Engineer: The target is aspartate racemase from Sporomusaceae.

Target sequence: MITIGILGGMGPMATADLFEKIIKNTPASTDQEHLKVIVYNNPQIPSRINAIINGTESPLKELISSAKLLEKAGAEVLVMPCNTAHFWYQDIQKAVNVKLINMIENTADYVKVQKLDSTEKFMLFASVATVKTEMYQKAFLAKGLVVLTPNIEEQKIVSLAIQEAKAGRIEDNSNNKLLSEIIFKYQQMGVSAFIAGCTEIPLLFPCISGNYQLIDPTKILAQTVVNQAMKINLKSSPTDLYCNL

Starting minibinder: DEGLTPEERREEFRKLIELANDVYNNVMWYVAQQGLGEKDLPKILLYFRKLAARQLRQAFPDYSDEELRRLFRRLARLVGRIYVERERRRRR

The predicted pose of the binder on its target:
């Protein structure tokens, strides 16, 4: 059994969301079958978006310090519920011996596994920093996956929706209708699913009307870390249930 | 469906379809992460059973254990149909 370290605080709600999703995605029937989790909720980590876009104070020193604290506390795998913070992934990983799971690469691997054919296209909804640094675009391209990004006007809508969500406006987000229209437009153009490349986006999507598929990197990360950390005791079940699939 | 209105039955089925897709995706991801194959079928089915049971309890918190066992059987059939359909699409 592997102890999980959550390098969190970016933001605190995204950190809580990952922890809850780890619990909900653990195939456990008793408390003792759940995983040990160390959560470091450090909201003092400088703004990731501002550092990239505006050249403000880098979050790197605090990211490394937080990773080392978790490693010293006994974390055996690290996860970081913030897409933008992965701009510093290599620097953080170099600073610790504990494996840091790359949320973005992990999402690309997951989508590759689920891919049905070469015609599938994916739309990225993310912060301008995440789009500008091309983290999702590069990770998906390396796996032969097609990622689209919104045009300039659509990105403004996505960015405002994220900003309002960070301020606590979810159901009353003034951009929910416009997001629904963007989603419909890209579905008509053959987009198979939408990537929630900002951790606030999964909060908005239940409030956005339409029939669409959301790829939630936080949920996928939770599934990944549970699968790596769990010891599953094999006991035979009727195998014909699965073979009849 | 026992004592359920038509609307309640439709909502139950909608949740089951959604859950079946989620469980399928999780199982396929587990298989990929662990490098599992046909010889590992007992391990895969154990993972499926534990995951499906937890997901059903979360989706239908007011259902009895007997009702959840009924839904598990339906969920297993749905997951099987998804597997067959997606394997057919992949081979095209």
């Amino acid at each position: 059994m592997i102890t999980i370290g959550i390098l969190g605080g970016m933001g605190p709600m995204a950190t809580a969301d990952l922890f809850e999703k780890i619990i909900k995605n653990t195939p456990a029937s008793t408390d003792q079958e759940h995983l040990k989790v160390i959560v470091y909720n450090n909201p003092q980590i400088p703004s990731r978006i501002n550092a990239i876009i505006n050249g403000t104070e880098s979050p790197l020193k605090e990211l490394i310090s937080s990773a080392k604290l978790l490693e010293k506390a006994g974390a055996e795998v690290l996860v970081m519920p913030c897409n933008t913070a992965h701009f510093w992934y290599q620097d953080i990983q170099k600073a610790v011996n504990v494996k840091l799971i790359n949320m973005i690469e992990n999402t690309a691997d997951y989508v590759k596994v689920q891919k049905l054919d070469s015609t599938e296209k994916f739309m990225l909804f993310a912060s301008v920093a995440t789009v500008k640094t091309e983290m999702y675009q590069k990770a998906f391209l390396a796996k032969g996956l097609v990622v689209l990004t919104p045009n300039i006007e659509e990105q403004k809508i996505v960015s405002l929706a994220i900003q309002e969500a960070k301020a606590g406006r979810i159901e009353d987000n003034s951009n929910n209708k416009l997001l629904s229209e963007i989603i419909f437009k890209y579905q008509q153009m053959g987009v198979s699913a939408f990537i929630a490349g900002c951790t606030e986006i999964p909060l908005l999507f239940p409030c956005i009307s339409g029939n669409y598929q959301l790829i939630d990197p936080t949920k996928i990360l939770a599934q990944t870390v549970v699968n790596q950390a769990m010891k599953i005791n094999l006991k035979s079940s009727p195998t014909d249930l699965y073979c009849n699939l | 469906d026992e004592g359920l209105t038509p609307e309640e039955r439709r909502e139950e089925f909608r949740k089951l379809i959604e859950l079946a897709n989620d469980v399928y995706n999780n199982v396929m991801w587990y298989v990929a992460q662990q490098g599992l194959g046909e010889k590992d079928l007992p391990k895969i089915l154990l993972y499926f059973r534990k995951l499906a049971a937890r997901q059903l309890r979360q989706a239908f918190p007011d259902y009895s254990d007997e009702e959840l066992r009924r839904l598990f059987r339906r969920l297993a059939r749905l997951v099987g149909r998804i597997y067959v359909e997606r394997e057919r699409r992949r081979r095209r």

Analyst: All structures and effects on binding here are computed, judged from how a model scores the predicted interface, and none is measured.

Engineer: What does Q58→L do in the binder's second helix?

Analyst: Predicted affinity rises, and this design becomes the incumbent. Glutamine lies against target K24 and hydrogen-bonds to its backbone. Leucine gives up the bond but keeps the contact, perhaps suiting lysine's hydrocarbon stem better. Binder K50 also gains a bond to the backbone of target K235.

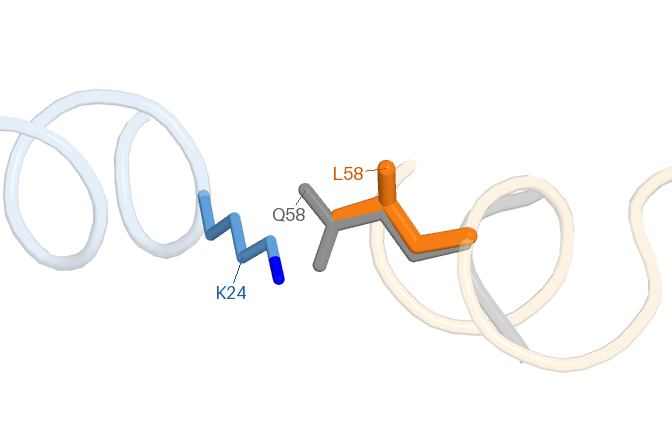
Q58→L beside target K24, with the old side chain gray, the new one orange and target residues blue. Here and below, any dashes link polar atoms that lie close in one sampled model; the text counts only contacts that most of the models share.

Engineer: And R54→H + R57→E, in the same helix?

Analyst: The prediction is essentially unchanged, so the incumbent stays. Histidine trades arginine's bond to the backbone of target I23 for bonds at target K24 and T26, which may compensate. E57 only grazes target Y242.

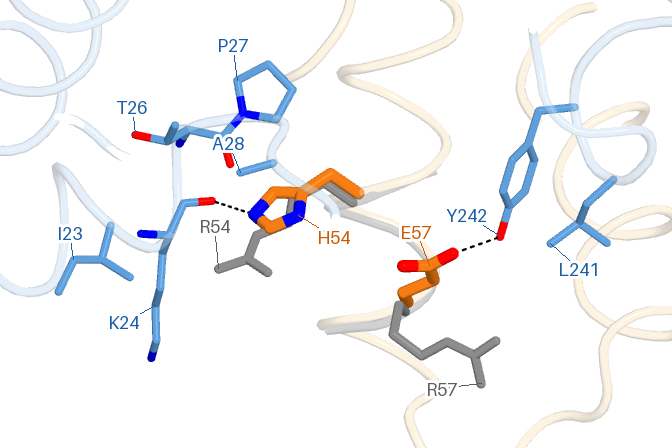
R54→H + R57→E near target I23, K24, T26, P27 and Y242.

Engineer: How does D22→Q + Q34→N + L58→Q fare?

Analyst: It is inferior by the score. Q22 loses the salt bridge to target K219, and the shorter N34 loses the bond to target N227's backbone. Restoring Q58 also undoes the earlier gain, so there are several plausible causes.

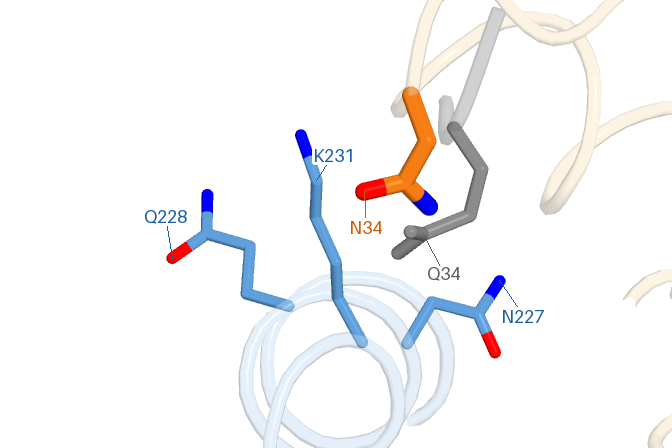
Q34→N with target N227, Q228 and K231.

Engineer: What about Q34→L + K50→R + F72→N?

Analyst: It comes out level with the incumbent. L34 cannot bond to target N227's backbone, and N72 loses touch with target L245. R50 keeps a salt bridge to target E33, drops the one to target D240, and bonds to target P27 and S237. Gains and losses may cancel.

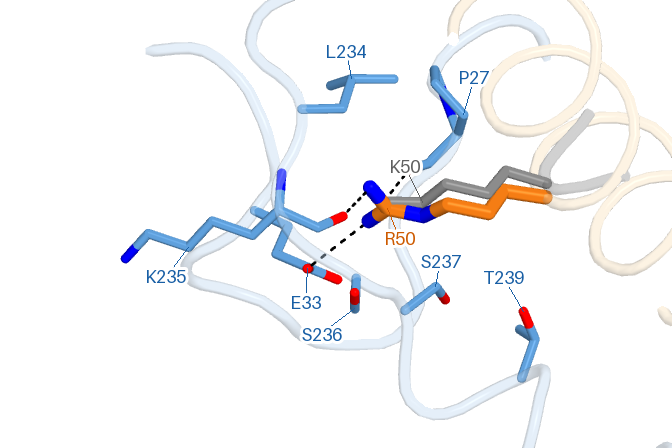
K50→R among target P27, E33, L234 and S237.

Engineer: What happens with M28→L + Y47→F?

Analyst: The design comes out ahead in the prediction, and both mutations carry forward. In the first helix, leucine settles against target V113 and Q114, which methionine only brushes. F47 lacks the hydroxyl that bonds to target N227, but binder N26 now bonds to that residue. A snugger fit at position 28 may help, though neither mutation is tested alone.

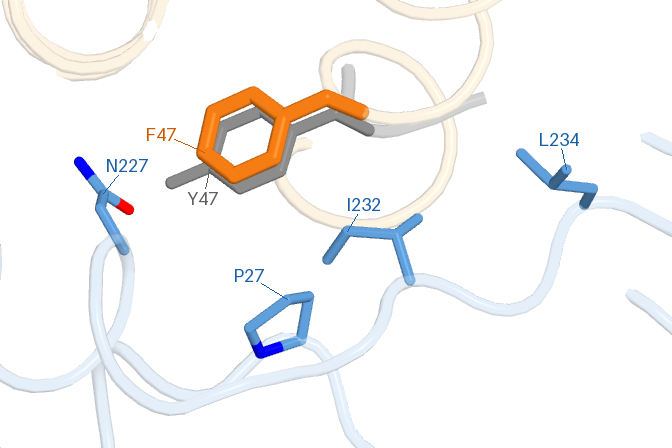
Y47→F near target P27, N227, I232 and L234.

Engineer: How about Y24→E + Q55→F + L58→I?

Analyst: Predicted affinity falls. F55 rests on target N25 but cannot make glutamine's bond to target K24's backbone. I58 still meets target K24, while E24 has no steady partner. Binder N26, R89 and R90 also lose polar contacts, so the cost may be spread widely.

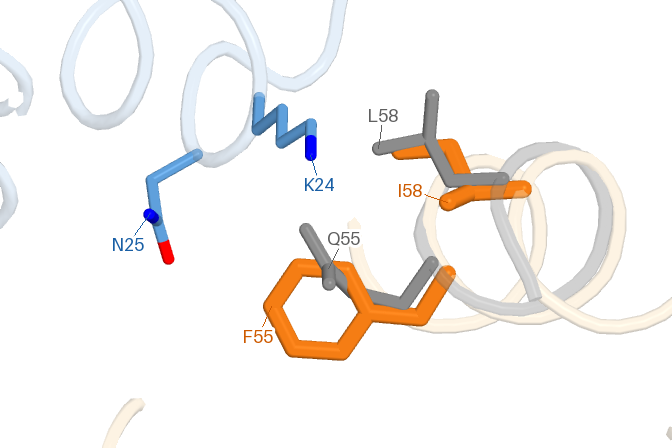
Q55→F + L58→I beside target K24 and N25.

Engineer: Where does D22→A + R86→W + R90→L land?

Analyst: Far behind in the prediction. Alanine removes the salt bridge to target K219. In the third helix, W86 and L90 still touch target L116, but R90's bonds to the backbone of target Q114 and K115 disappear, as does binder R89's salt bridge to target D117. Hydrophobic contact apparently cannot replace these polar links.

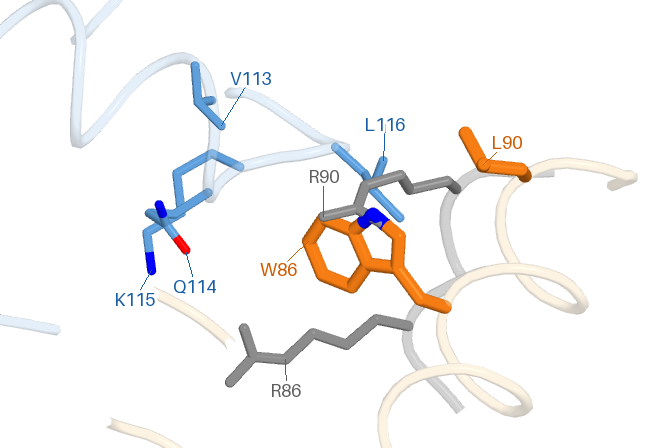
R86→W + R90→L near target Q114, K115 and L116, with the old binder laid onto the new pose.

Engineer: What comes of K43→I + L46→E + L51→Y?

Analyst: This design is superior by the score and takes over as incumbent. Where lysine has no steady partner, I43 meets the hydrophobic target residues I232 and L234. E46 touches target I232 in place of L234. Leucine at 51 hardly reaches the target, whereas tyrosine hydrogen-bonds to target N25 and Q223. Both the hydrophobic contact and the longer polar reach could contribute.

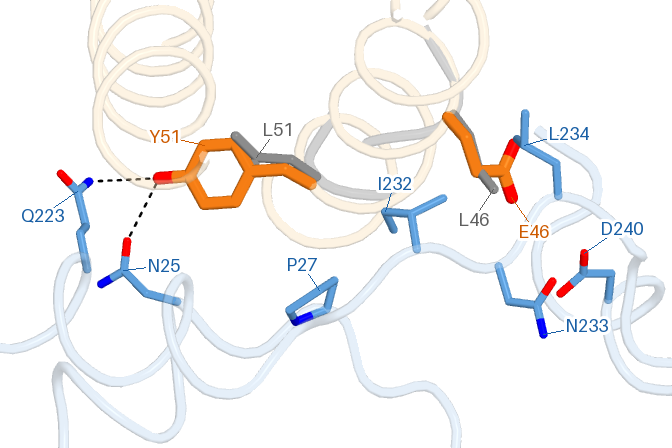
L46→E + L51→Y with target N25, Q223, I232 and L234.

Engineer: And A32→L + K50→M + R90→M?

Analyst: Predicted affinity drops. The new side chains still touch target V113, P27 and L116, respectively, but M90 cannot bond to the backbone of target Q114 and K115. That echoes the design with L90, although added bulk at 32 or lost charge at 50 could also matter.

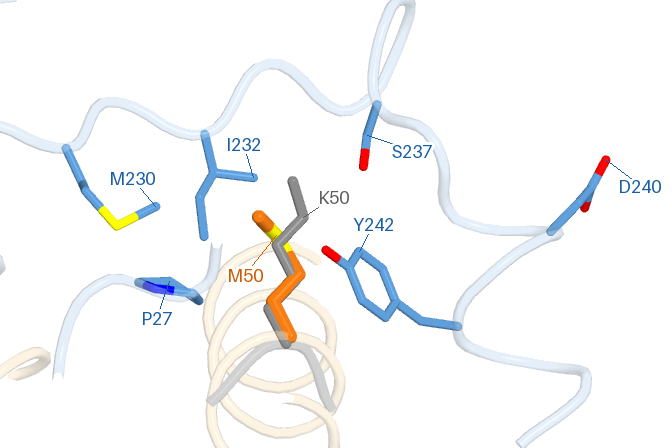
K50→M near target P27, M230, I232 and D240.

Engineer: What is the call on Q33→L + A53→N + R69→K?

Analyst: About even by the score, so nothing is kept. L33 stays against target T224 but loses glutamine's bonds to it and to target N227. N53 finds no partner, and K69 slips off target L245. The contacts don't explain why these losses cost so little.

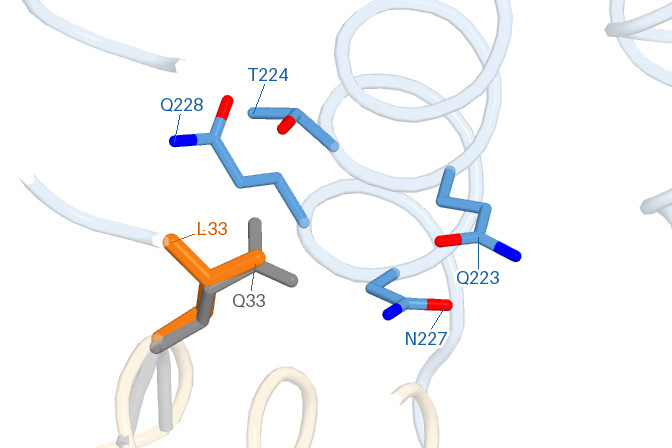
Q33→L beside target T224 and N227.

Engineer: Suppose the pair is L28→E + Q33→L?

Analyst: Predicted affinity holds steady. Glutamate keeps contact with target V113 and hydrogen-bonds to target Q114, so position 28 seems to accept a polar group. L33 again sheds glutamine's bonds, suggesting they are dispensable.

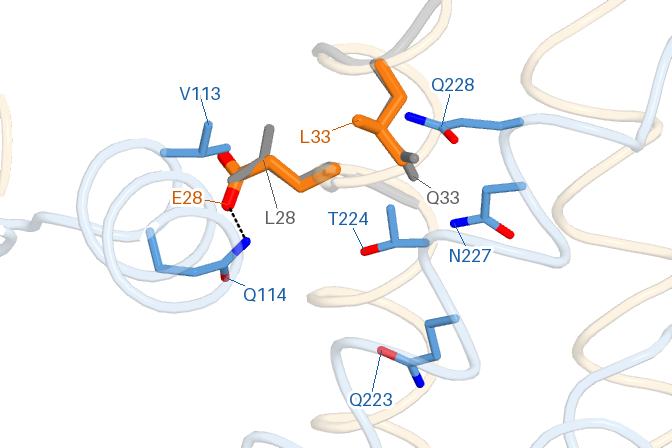
L28→E + Q33→L with target V113, Q114, T224 and N227.

Engineer: How does W29→V + Q34→H compare?

Analyst: It is far inferior by the score. Tryptophan spans target D109, Y110 and V113 and bonds to target T224, while the small valine reaches only Y110. H34 preserves the bond to target N227's backbone, so losing the large ring is the likelier cause.

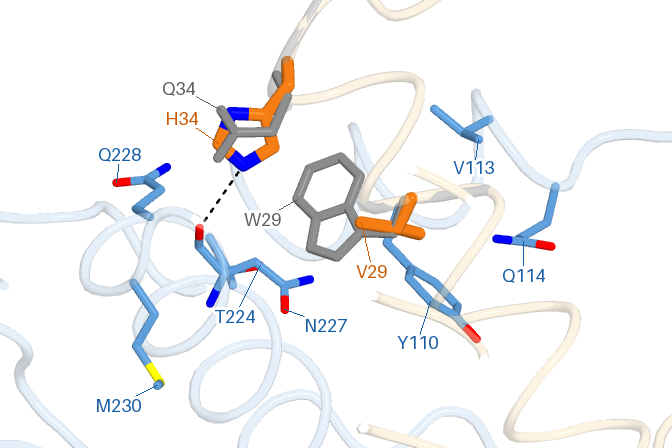
W29→V + Q34→H near target Y110, V113, T224 and N227.

Engineer: What about N25→D + K50→R + A53→I?

Analyst: The prediction scarcely moves. Binder D25 keeps the backbone bond and contact with target Q114, and R50 lies against target P27 as lysine does. I53 adds contact with target L245, but the design gains no edge.

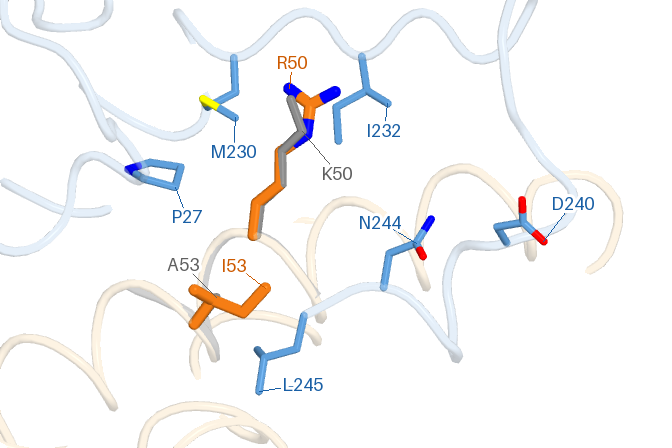
K50→R + A53→I near target P27, D240 and L245.

Engineer: And F47→M + L68→E?

Analyst: It ties with the incumbent in the prediction. The incumbent's F47 rests against target N227, M230 and I232, which methionine only skims, so close contact there seems optional. Neither residue at 68 steadily touches the target.

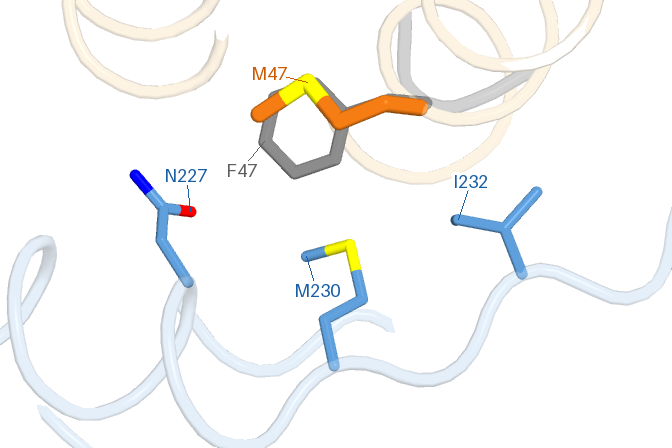
F47→M beside target N227, M230 and I232.

Engineer: What does D22→Y + L68→K do?

Analyst: Predicted affinity falls sharply. Tyrosine touches target K219 and bonds to target N25, but forfeits aspartate's salt bridge to K219 and its bond to target Q223. K68 has no steady target contact, which points toward position 22. Every design replacing D22 comes out behind, though always with other mutations present.

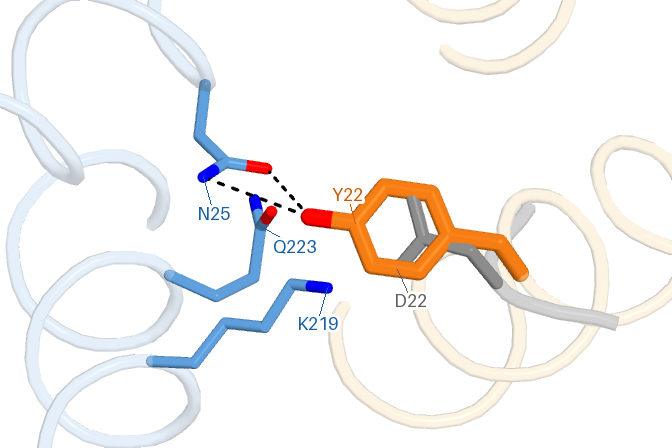
D22→Y with target N25, K219 and Q223.

Engineer: How does N26→K + R54→E turn out?

Analyst: It comes out far behind in the prediction. The incumbent's R54 bonds to the backbone of target I23, K24, T26 and A28. Glutamate cannot donate to backbone carbonyls and keeps only a contact with target P27. Histidine can donate, which may explain why it is tolerated earlier. K26 also loses the bond to target N227, so the blame may be shared.

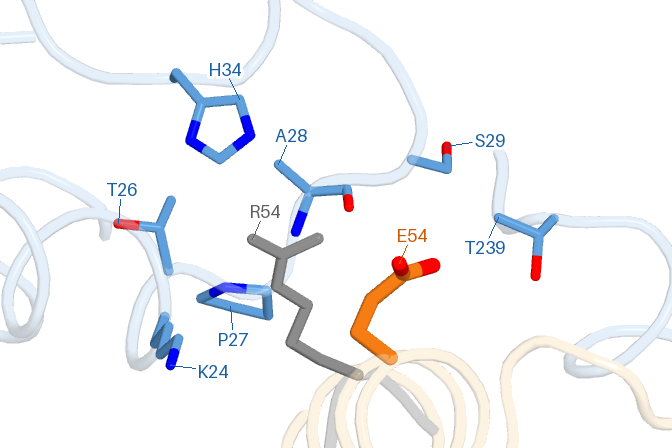
R54→E near target K24, T26, P27 and A28.

Engineer: Which design is best overall?

Analyst: The incumbent, carrying M28→L + K43→I + L46→E + Y47→F + L51→Y + Q58→L. It is far superior to the start by the score, with a confidently predicted interface.

Final sequence: DEGLTPEERREEFRKLIELANDVYNNVLWYVAQQGLGEKDLPIILEFFRKYAARQLRLAFPDYSDEELRRLFRRLARLVGRIYVERERRRRR

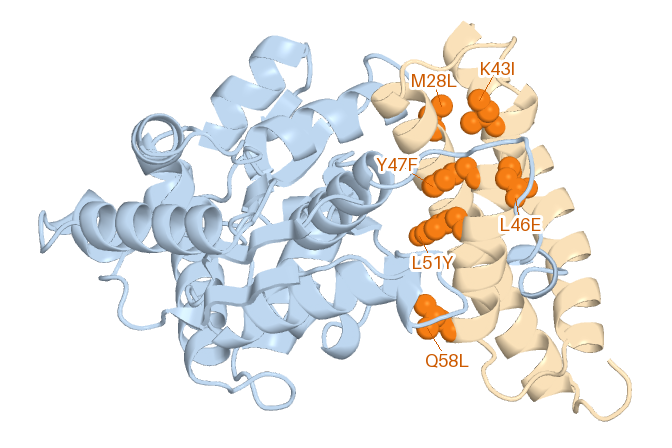
The final complex, with the target pale blue, the binder pale orange and side chains that differ from the start as orange spheres.

Engineer: What does this target want from a binder?

Analyst: In the binder's first helix, the predictions favor an acid at 22 facing target K219 and a large aromatic at 29 across target D109, Y110 and V113. In the second, they favor a hydrogen-bond donor at 54 for the backbone around target T26, and leucine at 58 against target K24. In the third, they favor arginine at 90 for the backbone of target Q114 and K115. Leucine at 28, isoleucine at 43 by target I232 and L234, and tyrosine at 51 reaching target N25 and Q223 belong to favored combinations. Positions 33 and 47 look more forgiving.

The predictions argue against removing the charge at 22, shrinking 29, putting an acid at 54, or making 55 or 90 hydrophobic. Only the preference at 58 rests on a lone mutation, and the rest is inferred from combinations.